The target, a GNAT-family acetyltransferase: MYVRDAKNREEVWLLDHIEEMGLDASAFRSRDYVIAIDEADNEKAGFGRIRIHRTDDAEICELTSIGVLDRWRGQGVGAHVIERLVEYAGDQGFDEVYSLTDEADYLQQFGFERIEVAQLPEKLRERLTTKQENIQPDAVPVRLAVDRFELPQRFRDAFKEAAAGAAEEAEPEEGPEDFGIDPDEATYKYDTGR

The starting design, an 88-residue minibinder: QENDYDGMPEEDMPRLLQYQLKALRRLQRIQNSEEGFSEENREELREAIEDVREFSEFLANYPNLSDEARALAAEVQAAIASIEARGI

Structure prediction before any mutation:
């Protein structure tokens, strides 16, 4: 299983799942998203968004709209989506990332810390209020110093075993060529030995 | 081909336009409310217009665009025009 950037042709898939999960679809752009892919079945397992807010004074990085499909929950997918997004933030030169979340205890496992509303940039204070009113009443602000990101080994192990556990019974017993077509890989599935 | 609509299934084109129209209708309702637009809503509108522009450029070059997608694209443009005519 791996995480990659979303493609524009996947926008409807993203929007359908964002809506179904009750996540924030405001100012949607597929270019902000990553998608987790199960290699054994070529299935989309989860997604997440990094959103850069550009103000007159600063650029502010927010991690948001993180979803895991029910089949893949509890198997480290969300953790690897977060890892990919934090890597992107670091690559773009951000020292800190924010999230407005009702899952603060989960994010704290990766080095996020709860902060006071007054510690949020003004742009995110406004977004927090809107999010609490319309989407997630229990949303609270958290912040990660990018240098303090940690992915606990149990999540790496779960992510490797998710491909083995859920698809292991299918993978050893069913043969890989029988599974569905990933639009990104439809033309590549014939011959890798060339 | 990051940010490229190339390879988008034809059946997704009217569906994406429906999502764009839904977002614009929500912004229109906010504009028409007593409170009107916040600064965040104005930013949402600017981004929605940019996304519509990008997809419209792709659709303008798409051969044999369906009648459904053409009609929805016109509705999206009309929604933007209505919002802009009222004032942002």
């Amino acid at each position: 299983m791996y995480v990659r950037d979303a493609k524009n042709r996947e926008e409807v898939w993203l929007l359908d799942h964002i809506e179904e999960m009750g996540l924030d679809a405001s100012a949607f752009r597929s270019r902000d998203y990553v998608i987790a892919i199960d290699e054994a079945d070529n299935e989309k397992a989860g997604f997440g968004r990094i959103r850069i807010h550009r103000t007159d004074d600063a650029e502010i990085c927010e991690l948001t709209s993180i979803g895991v499909l029910d089949r893949w929950r509890g198997q480290g997918v969300g953790a690897h989506v977060i890892e990919r997004l934090v890597e992107y933030a670091g690559d773009q030169g951000f020292d800190e990332v924010y999230s407005l979340t009702d899952e603060a205890d989960y994010l704290q496992q990766f080095g996020f810390e709860r902060i006071e509303v007054a510690q949020l940039p003004e742009k995110l204070r406004e977004r927090l209020t809107t999010k609490q009113e319309n989407i997630q009443p229990d949303a609270v602000p958290v912040r990660l110093a990018v240098d303090r990101f940690e992915l606990p080994q149990r999540f790496r192990d779960a992510f490797k075993e998710a491909a083995a556990g859920a698809a292991e019974e299918a993978e050893p017993e069913e043969g890989p060529e029988d599974f569905g077509i990933d639009p990104d890989e439809a033309t590549y599935k014939y011959d890798t030995g060339r | 081909q990051e940010n490229d609509y190339d390879g988008m299934p034809e059946e997704d084109m009217p569906r994406l336009l429906q999502y764009q129209l839904k977002a614009l209708r929500r912004l229109q309702r906010i504009q028409n409310s007593e409170e009107g637009f916040s600064e965040e809503n104005r930013e949402e509108l600017r981004e929605a217009i940019e996304d519509v522009r990008e997809f419209s450029e792709f659709l303008a070059n798409y051969p044999n665009l369906s009648d459904e997608a053409r009609a929805l694209a016109a509705e999206v443009q009309a929604a933007i025009a209505s919002i802009e005519a009222r004032g942002i």

The site has two chemically different parts. Along a helical stretch of the target, the binder's first helix sets Asp12, Arg15, Leu16 and Tyr19 against the surface around Val12 and Leu15, while binder Arg15 and Lys22 pair with the target's acidic Asp16 and Glu19. Tyr5 and Met8, in the binder's opening loop, rest on target Asn8 and Arg9. The binder's second helix faces a more basic surface that includes target Arg31 and Arg127.

All structures and binding outcomes here come from computation, and none has been measured. Each round makes substitutions in the template, the best design up to that point.

## Round 1: Positions 3, 6 and 51

What do N3F and D6A in the opening loop do alongside D51E in the second helix? The combination is computed to be favorable and becomes the template.

Binder Asn3 only grazes target Asn8, whereas Phe3 lies against target Arg31. Position 6 stays marginal, and binder Glu51 comes close to the like-charged target Glu11. Aromatic rings suit arginine, but no single substitution can take the credit here.

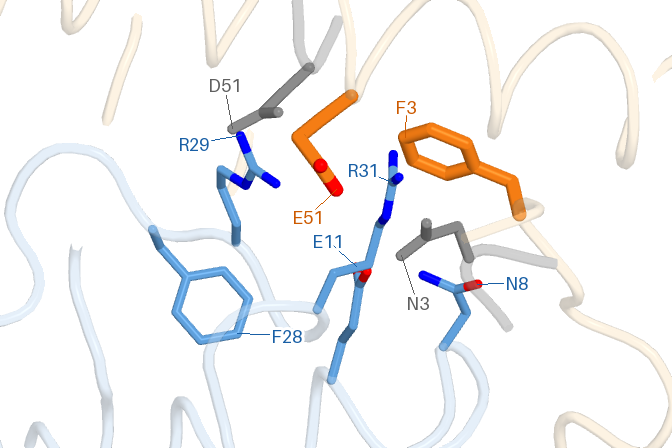
D51E and N3F near target Asn8, Glu11 and Arg31, with old side chains gray, new ones orange and target residues blue. In every panel, a dashed line is a polar contact in that particular model; some don't hold up in repeat predictions, and the text doesn't count them.

## Round 2: Positions 4, 8 and 51

How does the template respond to D4H, M8Q and E51N? This variant underperforms badly in silico.

In the template, binder Asp4 makes a backbone hydrogen bond to target Asn8, and binder Met8 leans on target Arg9. Polar glutamine may replace methionine poorly, but the variant cannot be placed reliably, so the cause is unresolved.

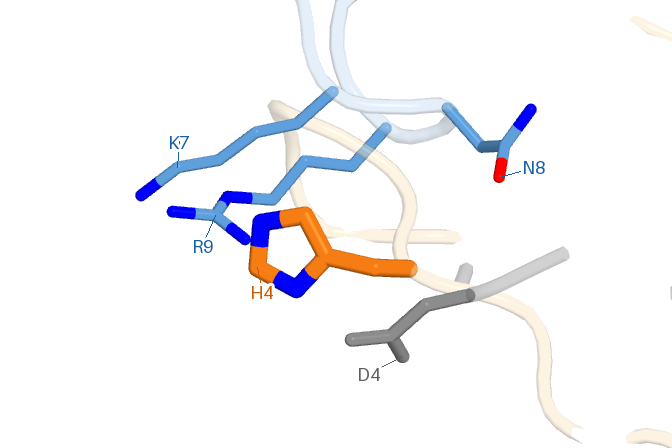
D4H laid onto the template's pose, beside target Lys7, Asn8 and Arg9.

## Round 3: Positions 3, 12 and 51

What about F3Y, D12V and E51R together? They are predicted to destabilize the complex severely.

No trustworthy pose emerges. Branched valine may alter how binder position 12 meets target Val12, and an arginine at 51 might be repelled by target Arg29 and Arg31, though neither idea is tested alone.

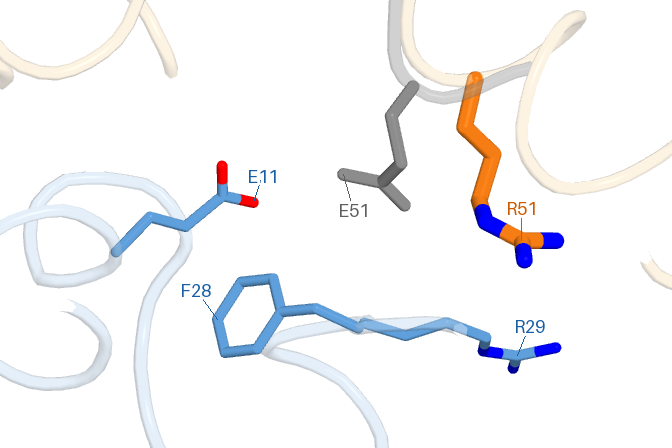
E51R laid onto the template's pose, near target Glu11, Phe28 and Arg29.

## Round 4: Positions 1, 4 and 44

What comes of the more hydrophobic set Q1Y, D4L and E44F? It is expected to reduce affinity sharply.

Binder Tyr1 loses the faint contact Gln1 has with target Arg31. Binder Leu4 trades a backbone hydrogen bond for packing on target Asn8, and Phe44, like the glutamate before it, sits on target Ala27. These modest changes do not explain so large a drop.

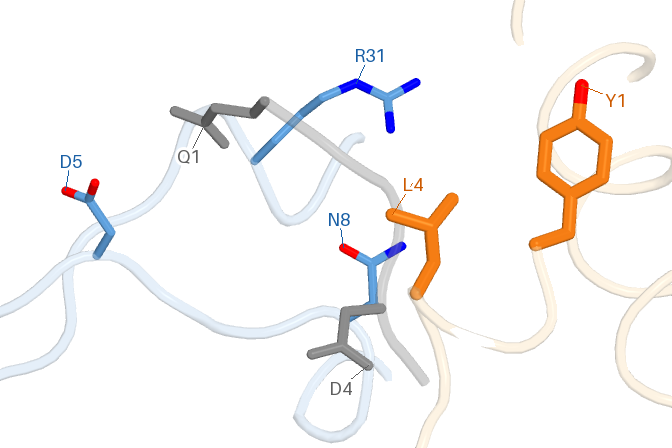
D4L and Q1Y with target Asp5, Asn8 and Arg31.

## Round 5: Asparagine at 3

Does the reversal F3N matter on its own? Predicted affinity is about the same, and the template keeps Phe3.

Binder Asn3 leaves target Arg31, which pairs with binder Glu54 instead. The binder also loses Asp4's hydrogen bond and Glu47's salt bridge to target Arg29. The ring seems dispensable, suggesting that D6A, D51E or both contribute to the first round's gain.

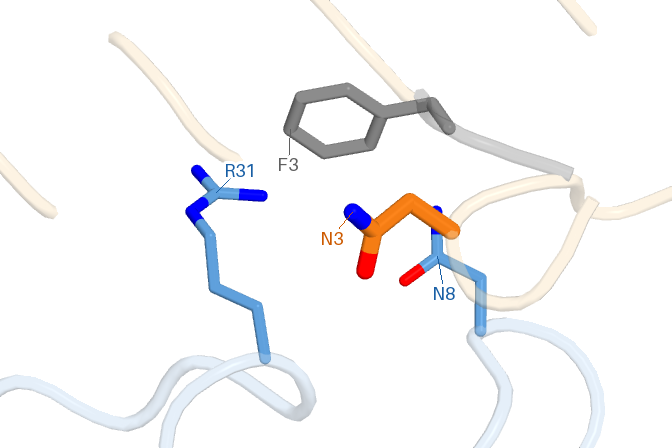
F3N with target Asn8 and Arg31.

## Round 6: Aspartate at 40

What if E40D shortens an acid in the second helix? The substitution is computed to be neutral and is not kept.

Binder Glu40 forms salt bridges with target Arg51, Lys123 and Arg127. Asp40 holds on to Lys123 alone and sits near target Glu126. Apparently a negative charge in this basic cluster is enough, even with less reach.

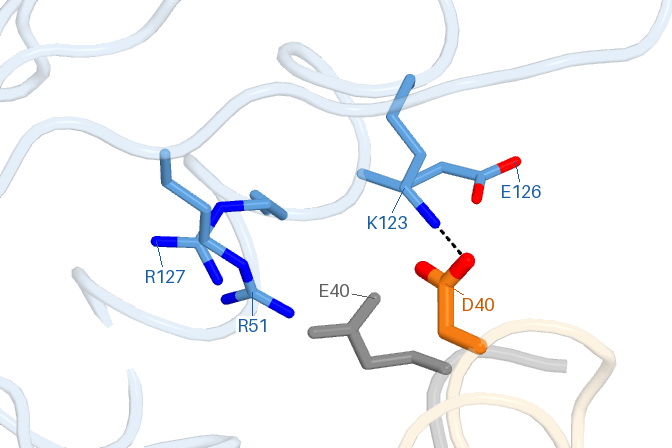
E40D among target Arg51, Lys123, Glu126 and Arg127.

## Round 7: Lysine at 40

And if E40K reverses that charge? The result is computed to be strongly unfavorable.

Binder Lys40 gives up all of glutamate's salt bridges and merely brushes target Thr130. Given that aspartate is tolerated, the likely cause is lost attraction, perhaps with repulsion from the basic cluster.

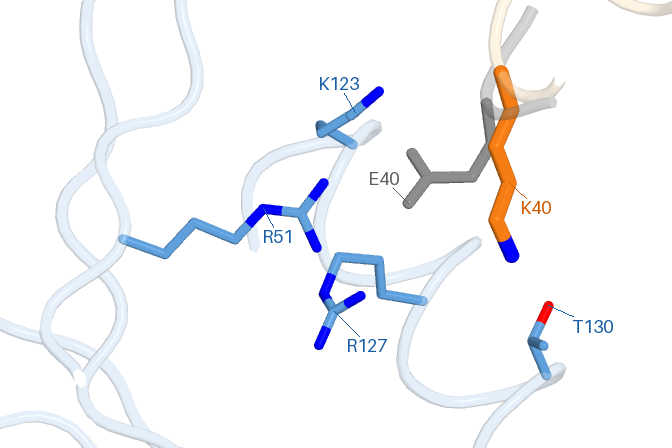
E40K with target Arg51, Lys123, Arg127 and Thr130.

## Round 8: Positions 6, 16 and 44

How do A6W, L16I and E44S fare, spread over the loop and the first two helices? In silico, they underperform the template by a wide margin.

Binder Leu16 normally rests against target Glu11. Isoleucine branches closer to the backbone and may fit less well, while serine is a weaker helix former than glutamate. Without a dependable pose, these remain guesses.

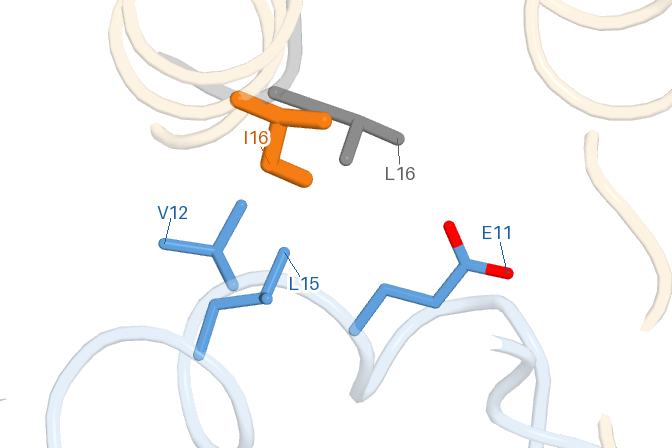
L16I laid onto the template's pose, by target Glu11, Val12 and Leu15.

## Round 9: Aspartate at 15

What does R15D do in the first helix? It is predicted to destabilize the complex greatly.

Binder Arg15 lies across target Val12 and forms a salt bridge with Asp16. With Asp15, the binder adopts a different pose, in which this residue meets target Arg4 and Lys7. An acid facing target Asp16 plausibly disfavors the original arrangement.

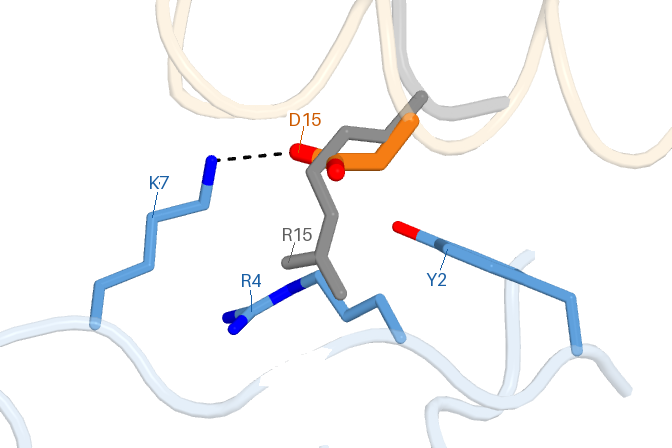
R15D near target Tyr2, Arg4 and Lys7, with the template laid onto the variant's pose.

## Round 10: Positions 6, 8 and 15

What happens when R15K comes with the loop substitutions A6E and M8Q? The trio is expected to reduce affinity steeply.

Where the binder sits becomes uncertain. Lysine keeps the positive charge but may not reproduce arginine's fit on target Val12 and Asp16. Binder Met8, which covers target Arg9, changes too, so lysine cannot be singled out.

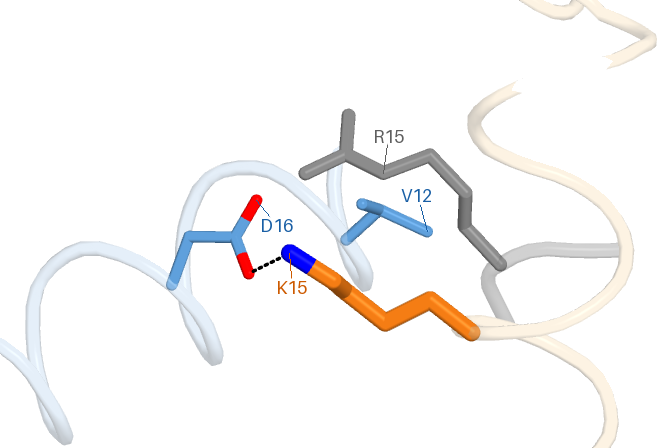
R15K beside target Val12 and Asp16.

## Round 11: Glycine at 15

Where does R15G, which removes the side chain, leave the design? It underperforms heavily in silico.

No reliable pose is found. Glycine can neither cover target Val12 nor pair with Asp16, and it tends to loosen helices. Since it adds no negative charge, repulsion is probably not the whole story at this position.

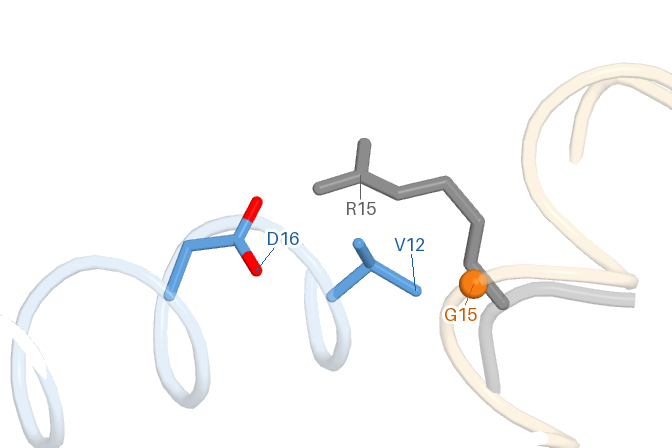
R15G laid onto the template's pose, with target Val12 and Asp16.

## Round 12: Positions 3, 4 and 77

Do F3E and D4G in the loop, plus Q77E in the third helix, shift the balance? The complex is predicted to be about as stable, and the template stands.

Binder Glu3 has no lasting contact, and target Arg31 again pairs with binder Glu54, possibly compensating. Binder Gly4 only skims target Asn8 and Arg9, while position 77 stays off the interface.

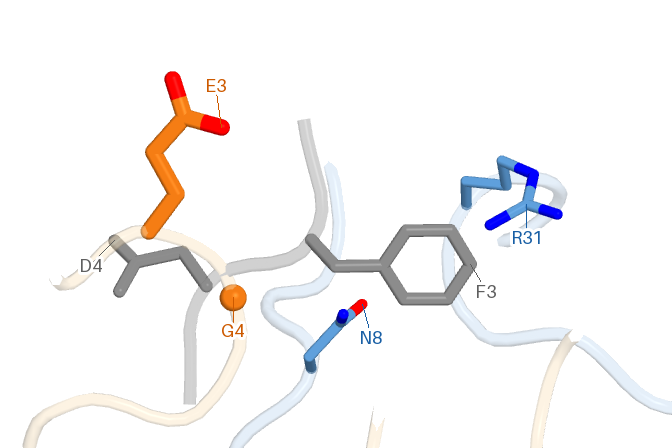
D4G and F3E with target Asn8 and Arg31.

## Round 13: Positions 6, 7 and 47

What is the effect of A6E and G7Y in the loop with E47W in the second helix? They roughly match the template in silico and are not carried forward.

Binder positions 6 and 7 remain at the fringe of target Arg9. Binder Trp47 loses glutamate's salt bridge to target Arg29 but still lies against Ala27 and Arg29, hinting that packing matters more than charge here.

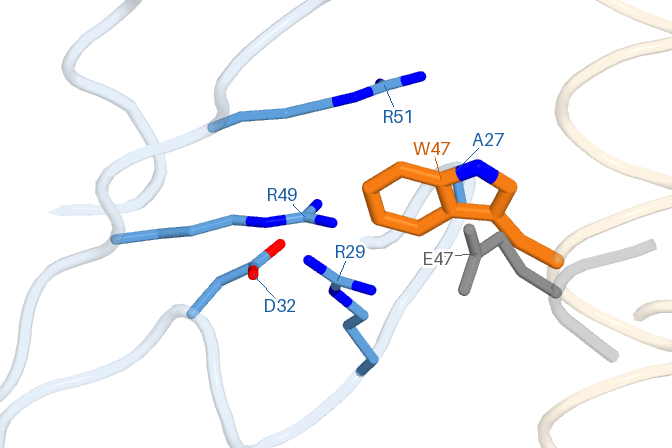
E47W among target Ala27, Arg29, Asp32, Arg49 and Arg51.

## Round 14: Proline at 4

How does the opening loop take D4P? Expected affinity hardly moves, so Asp4 stays.

Binder Pro4 loses the backbone hydrogen bond to target Asn8, while binder Glu54 gains a salt bridge to target Arg31. As with glycine, that hydrogen bond appears optional, making its loss an unlikely explanation for round 4.

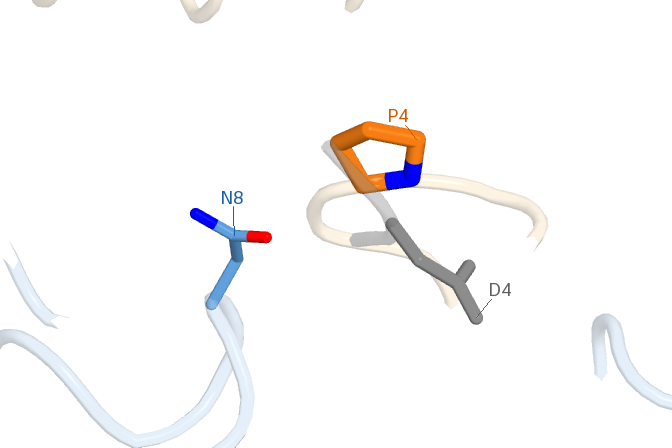
D4P next to target Asn8.

## Round 15: Valine at 47

What does E47V do by itself in the second helix? It is predicted to stabilize the complex, and the variant becomes the template.

Binder Val47 keeps the packing on target Ala27 and Arg29 without the salt bridge, and binder Glu43 also loses its pairing with target Lys123. A compact nonpolar group may suit the alanine and arginine's aliphatic stem, with neither glutamate's cost of shedding water nor tryptophan's bulk.

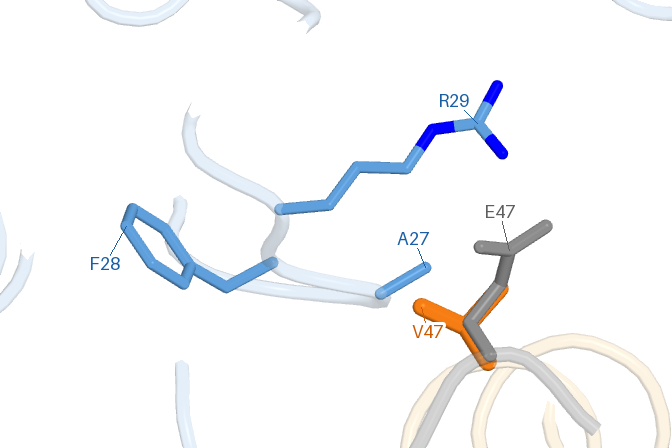
E47V against target Ala27, Phe28 and Arg29.

## Round 16: Positions 6, 23 and 40

What follows from the hydrophobic substitutions A6I, A23L and E40F? Together they are computed to be highly unfavorable.

Binder Phe40 leaves the basic cluster for target Arg194, while Ile6 and Leu23 make only glancing contacts. The pose shifts, separating binder Val47 from target Ala27, and binder Gln1 and Glu50 from target Arg31. Losing the acid at 40 is a likely contributor, given E40K, though it is not isolated here.

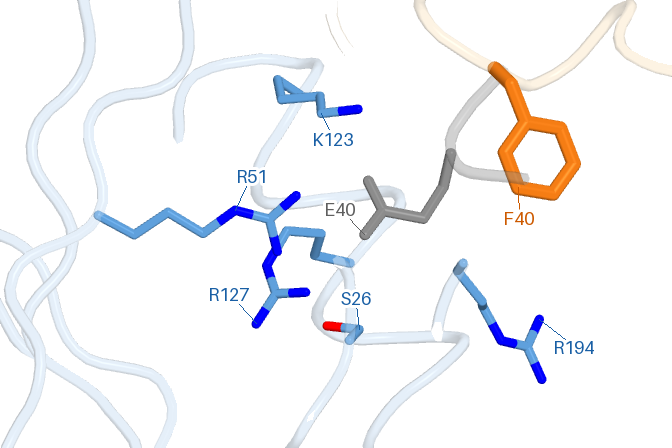
E40F with target Ser26, Arg51, Lys123, Arg127 and Arg194.

## What this target wants

The best design is the round 15 template, which carries N3F, D6A, E47V and D51E. It far outperforms the start in silico, and its interface is predicted with confidence.

Its sequence: QEFDYAGMPEEDMPRLLQYQLKALRRLQRIQNSEEGFSEENREELRVAIEEVREFSEFLANYPNLSDEARALAAEVQAAIASIEARGI

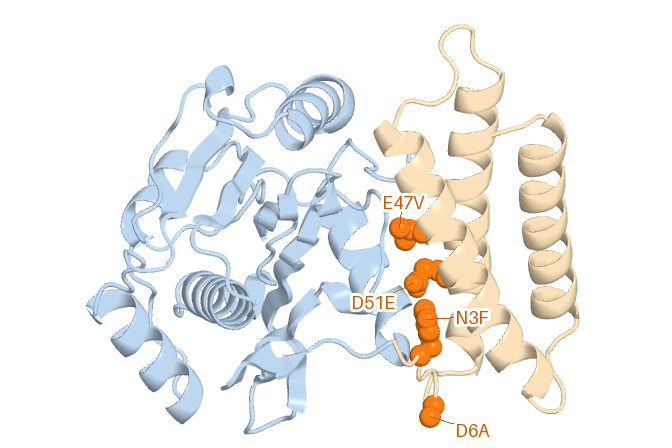
The final complex, with the target pale blue, the binder pale orange and side chains that differ from the start as orange spheres.

The predictions most clearly favor matching the charge of each part of the site. Binder position 15 wants arginine, spanning target Val12 and Asp16. Position 40 wants glutamate or aspartate, facing the cluster of target Arg51, Lys123 and Arg127. At binder position 47, compact nonpolar valine is favored against target Ala27 and Arg29.

Other modelled contacts are not tested individually. Binder Tyr5, Met8, Asp12 and Leu16 pack along the target from Asn8 to Val12. Binder Tyr19 covers target Leu15 and hydrogen-bonds to Asp16 and Glu19, the latter also paired with binder Lys22. In the final design, binder Glu50 and Glu51 engage target Arg31.

Binder positions 3, 4, 6 and 7 each accept some variation, so the loop seems to offer room for change, although both variants containing M8Q fare poorly. Above all, the predictions argue against aspartate or glycine at 15, and against giving up the negative charge at 40.